A binder for single-stranded DNA-binding protein faces a site of mixed chemistry. Its strands present nonpolar side chains beside polar ones and backbone groups, with charged loops nearby. Covering the nonpolar surface is useful, but polar groups that lose their water need new partners.

Target sequence: MNSVVLIGRLTRDPELRYLPNGGTAVSTFSIAIDKELSREKKQEMESKGQPTADFINIVVWGKQGENCANYLGKGRLVAIQGRIQSRSYDAADGSKRYITEVVADRVQFLDWGDNKSGNTDRSTQSNDFITTDGFHPVDDDDIPF

Starting binder, a 78-residue minibinder: GPPPPEEDGPLSDRQFRAMVREGKELRKTLTKSEAAAELDRLIAEEEARAPGNARERAQFYRLMRRLAESSDYFRADQ

Predicted complex (target, then binder):
Amino acid sequence: MNSVVLIGRLTRDPELRYLPNGGTAVSTFSIAIDKELSREKKQEMESKGQPTADFINIVVWGKQGENCANYLGKGRLVAIQGRIQSRSYDAADGSKRYITEVVADRVQFLDWGDNKSGNTDRSTQSNDFITTDGFHPVDDDDIPF
Amino acid sequence: GPPPPEEDGPLSDRQFRAMVREGKELRKTLTKSEAAAELDRLIAEEEARAPGNARERAQFYRLMRRLAESSDYFRADQ
Repeated sequence: MNSVVLIGRLTRDPELRYLPNGGTAVSTFSIAIDKELSREKKQEMESKGQPTADFINIVVWGKQGENCANYLGKGRLVAIQGRIQSRSYDAADGSKRYITEVVADRVQFLDWGDNKSGNTDRSTQSNDFITTDGFHPVDDDDIPF
Repeated sequence: GPPPPEEDGPLSDRQFRAMVREGKELRKTLTKSEAAAELDRLIAEEEARAPGNARERAQFYRLMRRLAESSDYFRADQ
């Protein structure tokens, strides 16, 4: 079985690409997932400048990939179900390098609607420019994935 | 198909969305400490359950439990 469940925050905005010939969309981003550490161990590592999160590369194909690029940004909290994939390339020194990624089967927002999107705090009339089909109303699951 | 094995399987799409919805509902209704206690209970239930996708359900709850411990995802205790 090759299956993983992840919860983490985007470390950067998704990068959206399309394969040649008007082909399939692919979005890539990374998420920060807090390490499972005791409070005491976390404080110790932070005092030494050591990272307390794991950074995982995520690949999202197709329409879901387009939706990730349209609706996600740095700092968004997501839940991901997917599979681990290893791929290789030849480095400039001739050695073979391996990249480990999670290919997402399902991406869901955990904090949709919490962040003030694209605004200063002008609480009167929103300068909110989100007109996405996923921004309206009733349920956090309205995002079209 | 054959009878379900004792191995854990991946969550179905419907199950995954249901777990996400459950996590959001806990966030809406519970404080940090209350969510931690409920998630500890849910983890123990899944770990005691017969094989299936219980391990992935338990892992989802553990990740939510980390949010309660290490972030502002759940509202503060007051």

All structures here are computed, and each outcome comes from a predicted assessment of the interface rather than a measured affinity. Every design edits the binder's parent sequence, the best so far, and is compared with it.

Problem. What does Y to W at position 73, in a binder loop, do?

Solution. Predicted binding is about the same, so the edit is not kept. Both rings lie against target L77 and L110, and both residues hydrogen-bond to the L110 backbone. The larger ring finds no new partner.

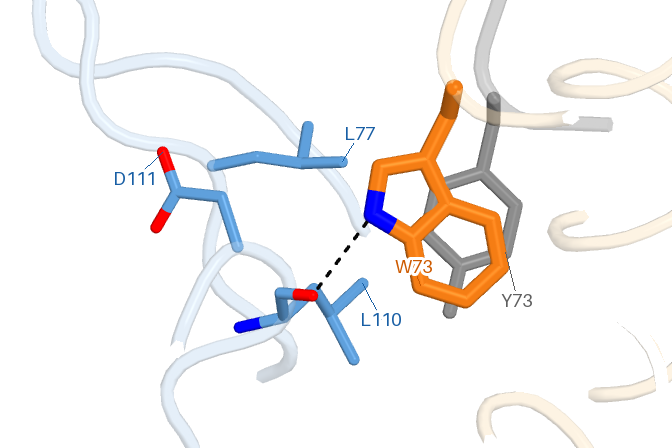
Y to W at position 73 near target L77, L110 and D111, with the old side chain gray, the new one orange and target residues blue. The close-ups each come from a single predicted structure, whose polar contacts are dashed; only those that persist from model to model count as bonds in the text.

Problem. How does S to A at position 70, in helix 3, fare?

Solution. Computed binding goes down, and S70 stays. Alanine still touches target D34 but loses serine's hydrogen bond to it. A small hydroxyl probably suits this acidic neighbor better than a methyl group does.

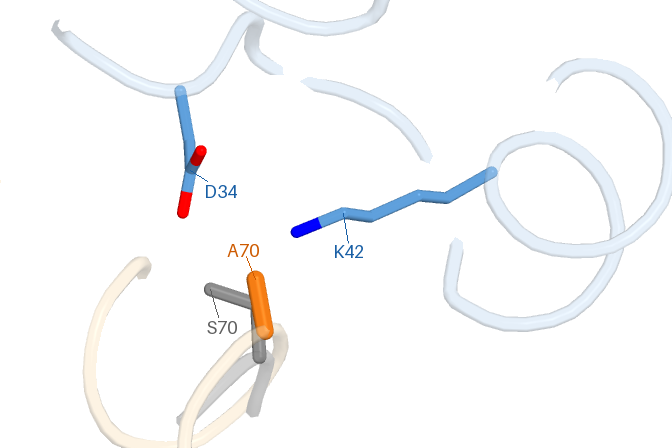
S to A at position 70, with target D34 and K42.

Problem. What follows from L to W at position 63 with R to Y at position 66, both in helix 3?

Solution. Computed binding holds level, and neither edit is kept. W63 hydrogen-bonds to the target's V5 backbone and reaches I33 and E36, but leaves L6. Y66 bonds to the backbone of target K35 instead of D34 and lacks arginine's salt bridge with E36. Binder S70 also loses its bond to D34. Gains and losses may cancel.

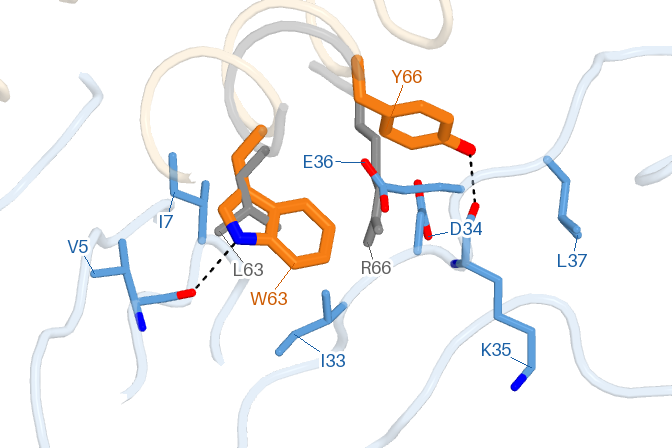
L to W at position 63 and R to Y at position 66, with target V5, I7 and I33 through L37.

Problem. What happens with V to L at position 20 and R to H at position 27, in helix 1?

Solution. The pair is predicted to impair binding severely and is dropped. In the parent sequence, V20 rests against target Q108 and R27 forms a salt bridge with target D114. The edited binder cannot be placed reliably, so crowding and lost charge are only possible explanations.

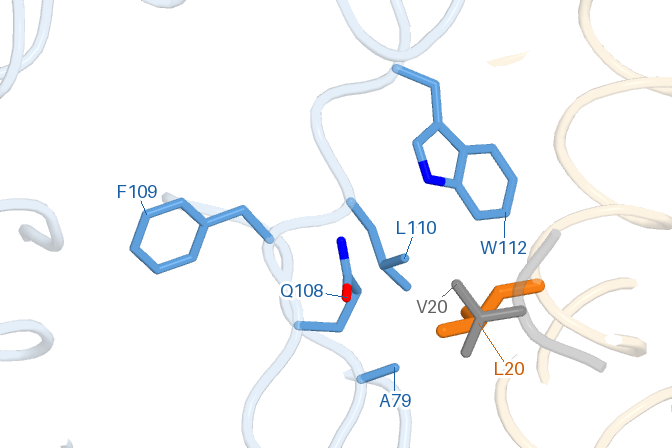
V to L at position 20, with target A79, Q108, F109, L110 and W112.

Problem. What is the effect of E to T at position 56 with M to L at position 64, in helix 3?

Solution. Computed binding goes up, and both edits enter the parent sequence. T56 gives up glutamate's hydrogen bonds to target S3 and Q81 but still touches V5. L64 meets target I7, as methionine did. Removing a charge beside nonpolar surface may help, though this design cannot separate the edits.

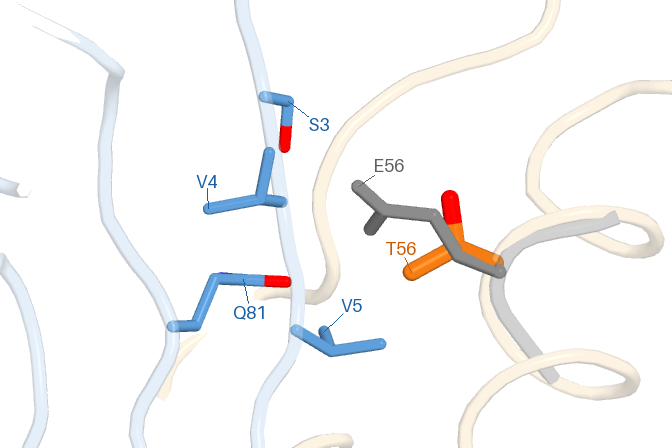
E to T at position 56, with target S3, V4, V5 and Q81.

Problem. How does T to L at position 56 compare?

Solution. This edit is predicted to improve binding and is carried forward. Leucine reaches target S3, whereas threonine touched V5, and binder F60 now contacts V5. A longer nonpolar side chain plausibly fills this space better.

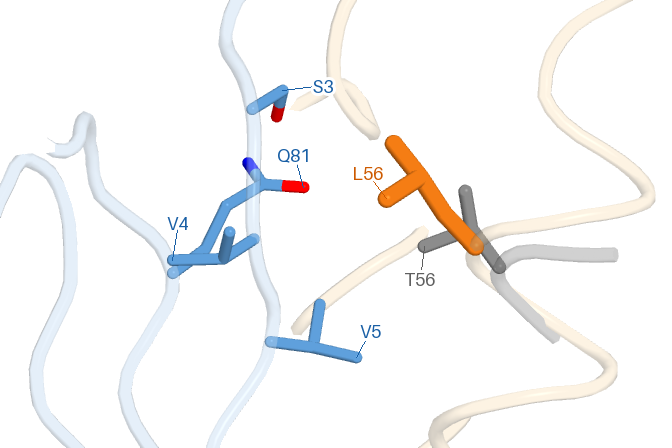
T to L at position 56, with target S3, V4, V5 and Q81.

Problem. What comes of L to S at position 56 with F to L at position 60, in helix 3?

Solution. Computed binding goes down sharply, so the parent sequence stands. S56 has no lasting target contact. L60 only grazes target V5 and I7, where phenylalanine covered both and A79, and the binder shifts. Shrinking both side chains probably leaves this nonpolar patch underfilled.

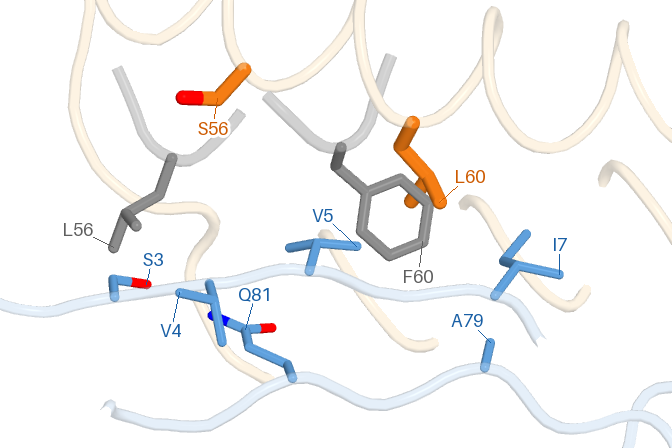
L to S at position 56 and F to L at position 60, with target S3, V4, V5, I7, A79 and Q81.

Problem. What does L to E at position 56 do on its own?

Solution. It is predicted to impair binding greatly, and L56 stays. Glutamate restores the hydrogen bonds to target S3 and Q81, while binder L11 loses a contact with Q81. Those bonds apparently do not repay the cost of replacing leucine with a charge that must shed water.

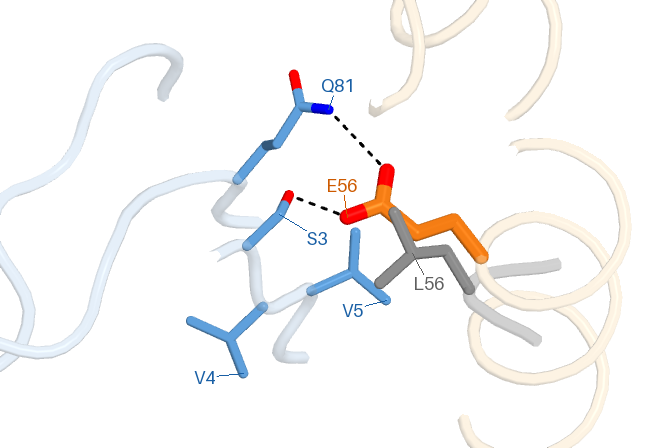
L to E at position 56, with target S3, V4, V5 and Q81.

Problem. How does D to Q at position 13, in helix 1, affect the prediction?

Solution. Computed binding hardly moves, and D13 is retained. Glutamine touches target R106 without the salt bridge, while binder L11 gains a backbone hydrogen bond to R106. Either the charge pair matters little or the new bond compensates.

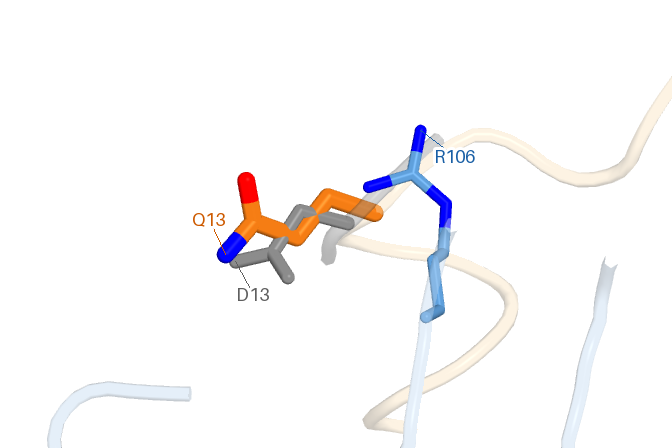
D to Q at position 13, with target R106.

Problem. What results from L to V at position 56 with F to Y at position 60?

Solution. A large fall in predicted binding rules the pair out. V56 touches target V5 instead of S3, and Y60 keeps V5 and I7 but loses A79. Binder L63 and L67 lose contact with target V5 and I7, respectively. The shorter side chain, the added hydroxyl or both may disturb the fit.

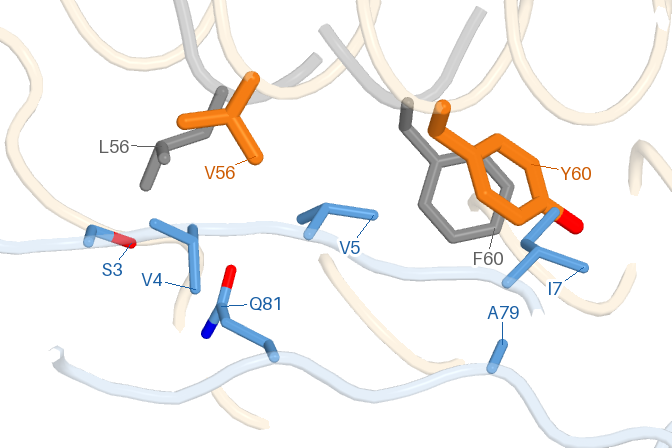
L to V at position 56 and F to Y at position 60, with target S3, V4, V5, I7, A79 and Q81.

Problem. How do L to Q at position 63 and R to A at position 66 fare together?

Solution. They are predicted to improve binding, and both join the parent sequence. Q63 keeps leucine's contacts with target L6 and I7 and adds hydrogen bonds to the V5 and I7 backbone, as suits an amide that can both donate and accept. A66 only brushes the target, but binder R62 now forms a salt bridge with E36, which R66 had touched. Either change could contribute.

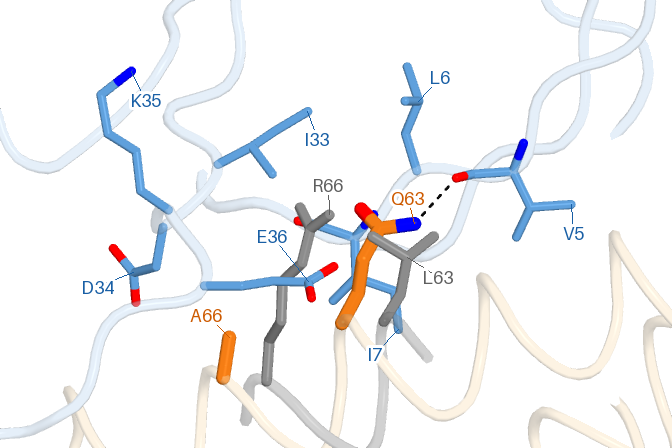
L to Q at position 63 and R to A at position 66, with target V5, L6, I7 and I33 through E36.

Problem. What about R to K at position 27?

Solution. Predicted binding is essentially unchanged, and R27 stays. Lysine preserves the salt bridge with target D114, suggesting that either positive side chain serves.

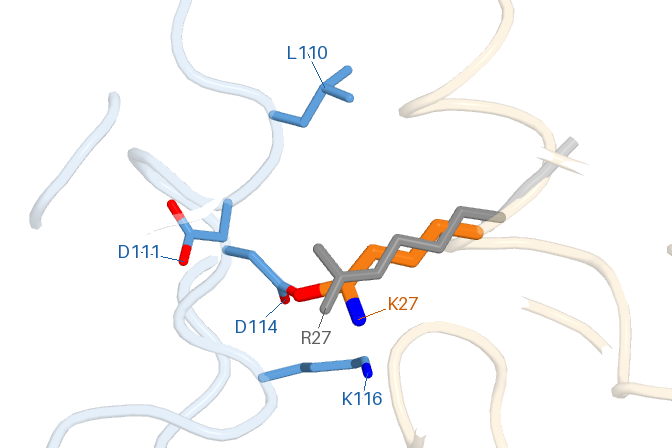
R to K at position 27, with target L110, D111, D114 and K116.

Problem. What follows from F to E at position 16, in helix 1?

Solution. Computed binding goes down steeply, so F16 remains. Its ring spans target A79, I80, Q81, R106 and Q108. Glutamate hydrogen-bonds to Q81 and Q108 and touches R106, but leaves A79 and I80. Broad nonpolar coverage seems worth more here than polar pairing.

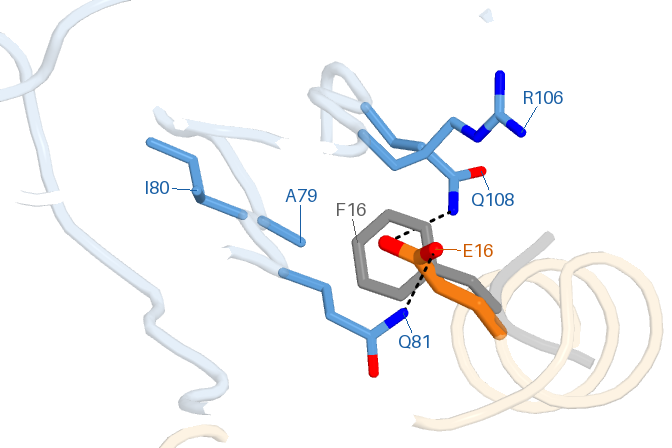
F to E at position 16, with target A79, I80, Q81, R106 and Q108.

Problem. What happens with G to M at loop position 9 and R to L at position 17, in helix 1?

Solution. The pair leaves computed binding about level and is not adopted. Like glycine, M9 scarcely reaches target M1, and L17 meets target Q108 as arginine did. Neither nonpolar side chain finds anything new to cover.

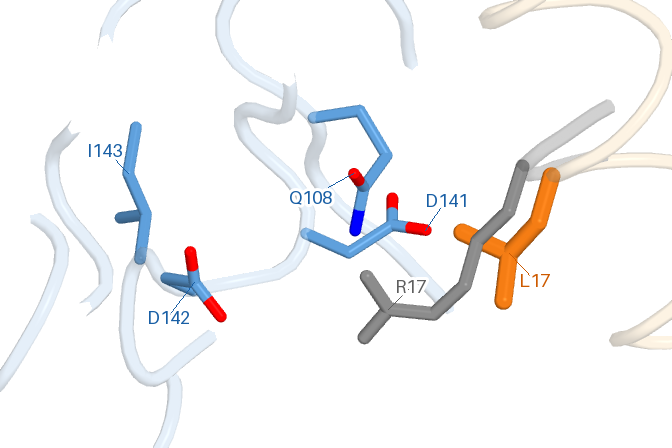
R to L at position 17, with target Q108, D141, D142 and I143.

Problem. What does P to G at position 51, in the loop before helix 3, do?

Solution. Computed binding goes up, and G51 is kept. Neither residue has a stable target contact, so direct contacts do not explain the gain. Binder R55 gains a hydrogen bond to the target's S3 backbone, perhaps because a more flexible loop lets the helix settle differently.

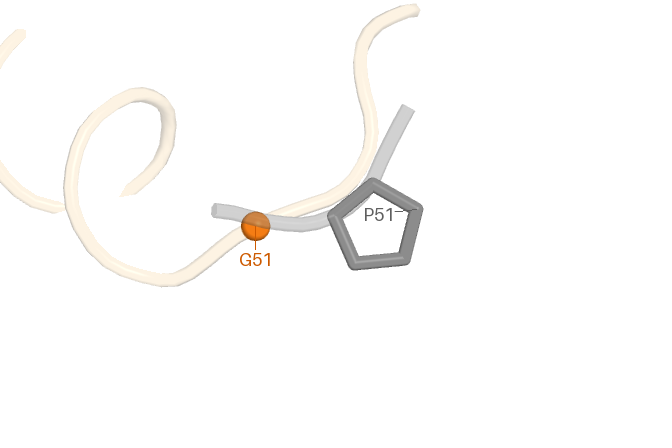
P to G at position 51, with no target residue close enough to draw.

Problem. How does V to T at position 20 fare with R to W at position 62, in helix 3?

Solution. This combination is predicted to impair binding markedly and is discarded. T20 keeps target Q108 and adds L110, but W62 loses the salt bridge with target E36 and hardly touches it. Binder R17 and R55 also lose backbone partners on the target. The missing charge pair is a plausible cause, though threonine's polarity may contribute.

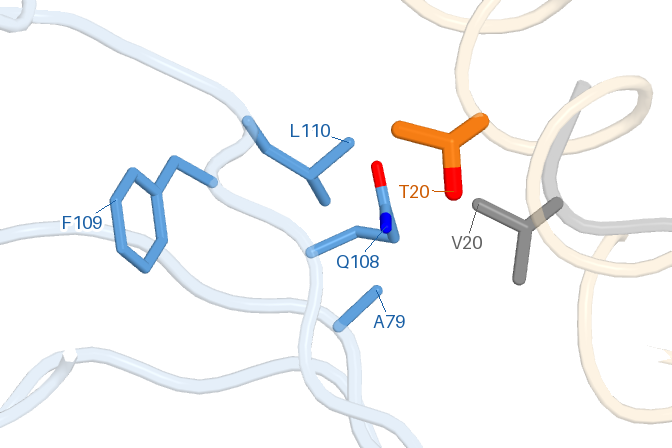
V to T at position 20, with target A79, Q108, F109 and L110.

Problem. What is the effect of L to F at position 64 with E to L at position 69, in helix 3?

Solution. Computed binding goes down, and neither edit is kept. F64 touches target L110 as well as I7, while position 69 stays marginal near target L37 and R39. Binder R55 loses its bond to the S3 backbone, and S70 loses contact with target K42. The bulkier ring may displace the helix, or removing an acid near R39 may be costly.

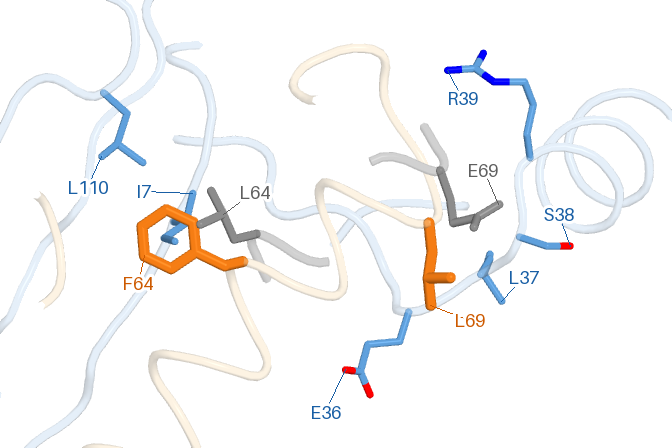
L to F at position 64 and E to L at position 69, with target I7, E36, L37, S38, R39 and L110.

The best design overall carries G51, L56, Q63, L64 and A66. It is predicted to bind far better than the starting binder, and its interface is modelled with confidence.

Final sequence: GPPPPEEDGPLSDRQFRAMVREGKELRKTLTKSEAAAELDRLIAEEEARAGGNARLRAQFYRQLRALAESSDYFRADQ

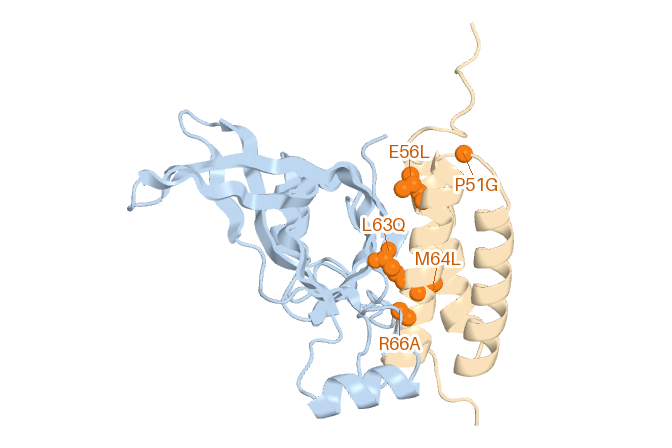
The final complex, with the target pale blue, the binder pale orange and side chains that differ from the start as orange spheres.

The predictions favor a nonpolar center on the target's strands. Binder F16 covers the surface around target A79 and Q81, L56 lies along S3 to V5, and F60 and L64 meet I7. Around them, the favored design places an amide at position 63 against the target's V5 and I7 backbone, a small hydroxyl at 70 beside D34, and a positive charge at 62 near E36, with alanine at 66 and glycine at loop position 51. The evidence for positions 60, 62, 63, 64 and 66 comes only from paired edits.

Binder position 73 accepts Y or W, position 27 accepts R or K, and position 13 accepts D or Q. The predictions argue against glutamate at 16 or 56, even when it makes hydrogen bonds, and against alanine at 70. More tentatively, they disfavor shrinking L56 while altering F60, and replacing V20, whose substitutes were never tried alone.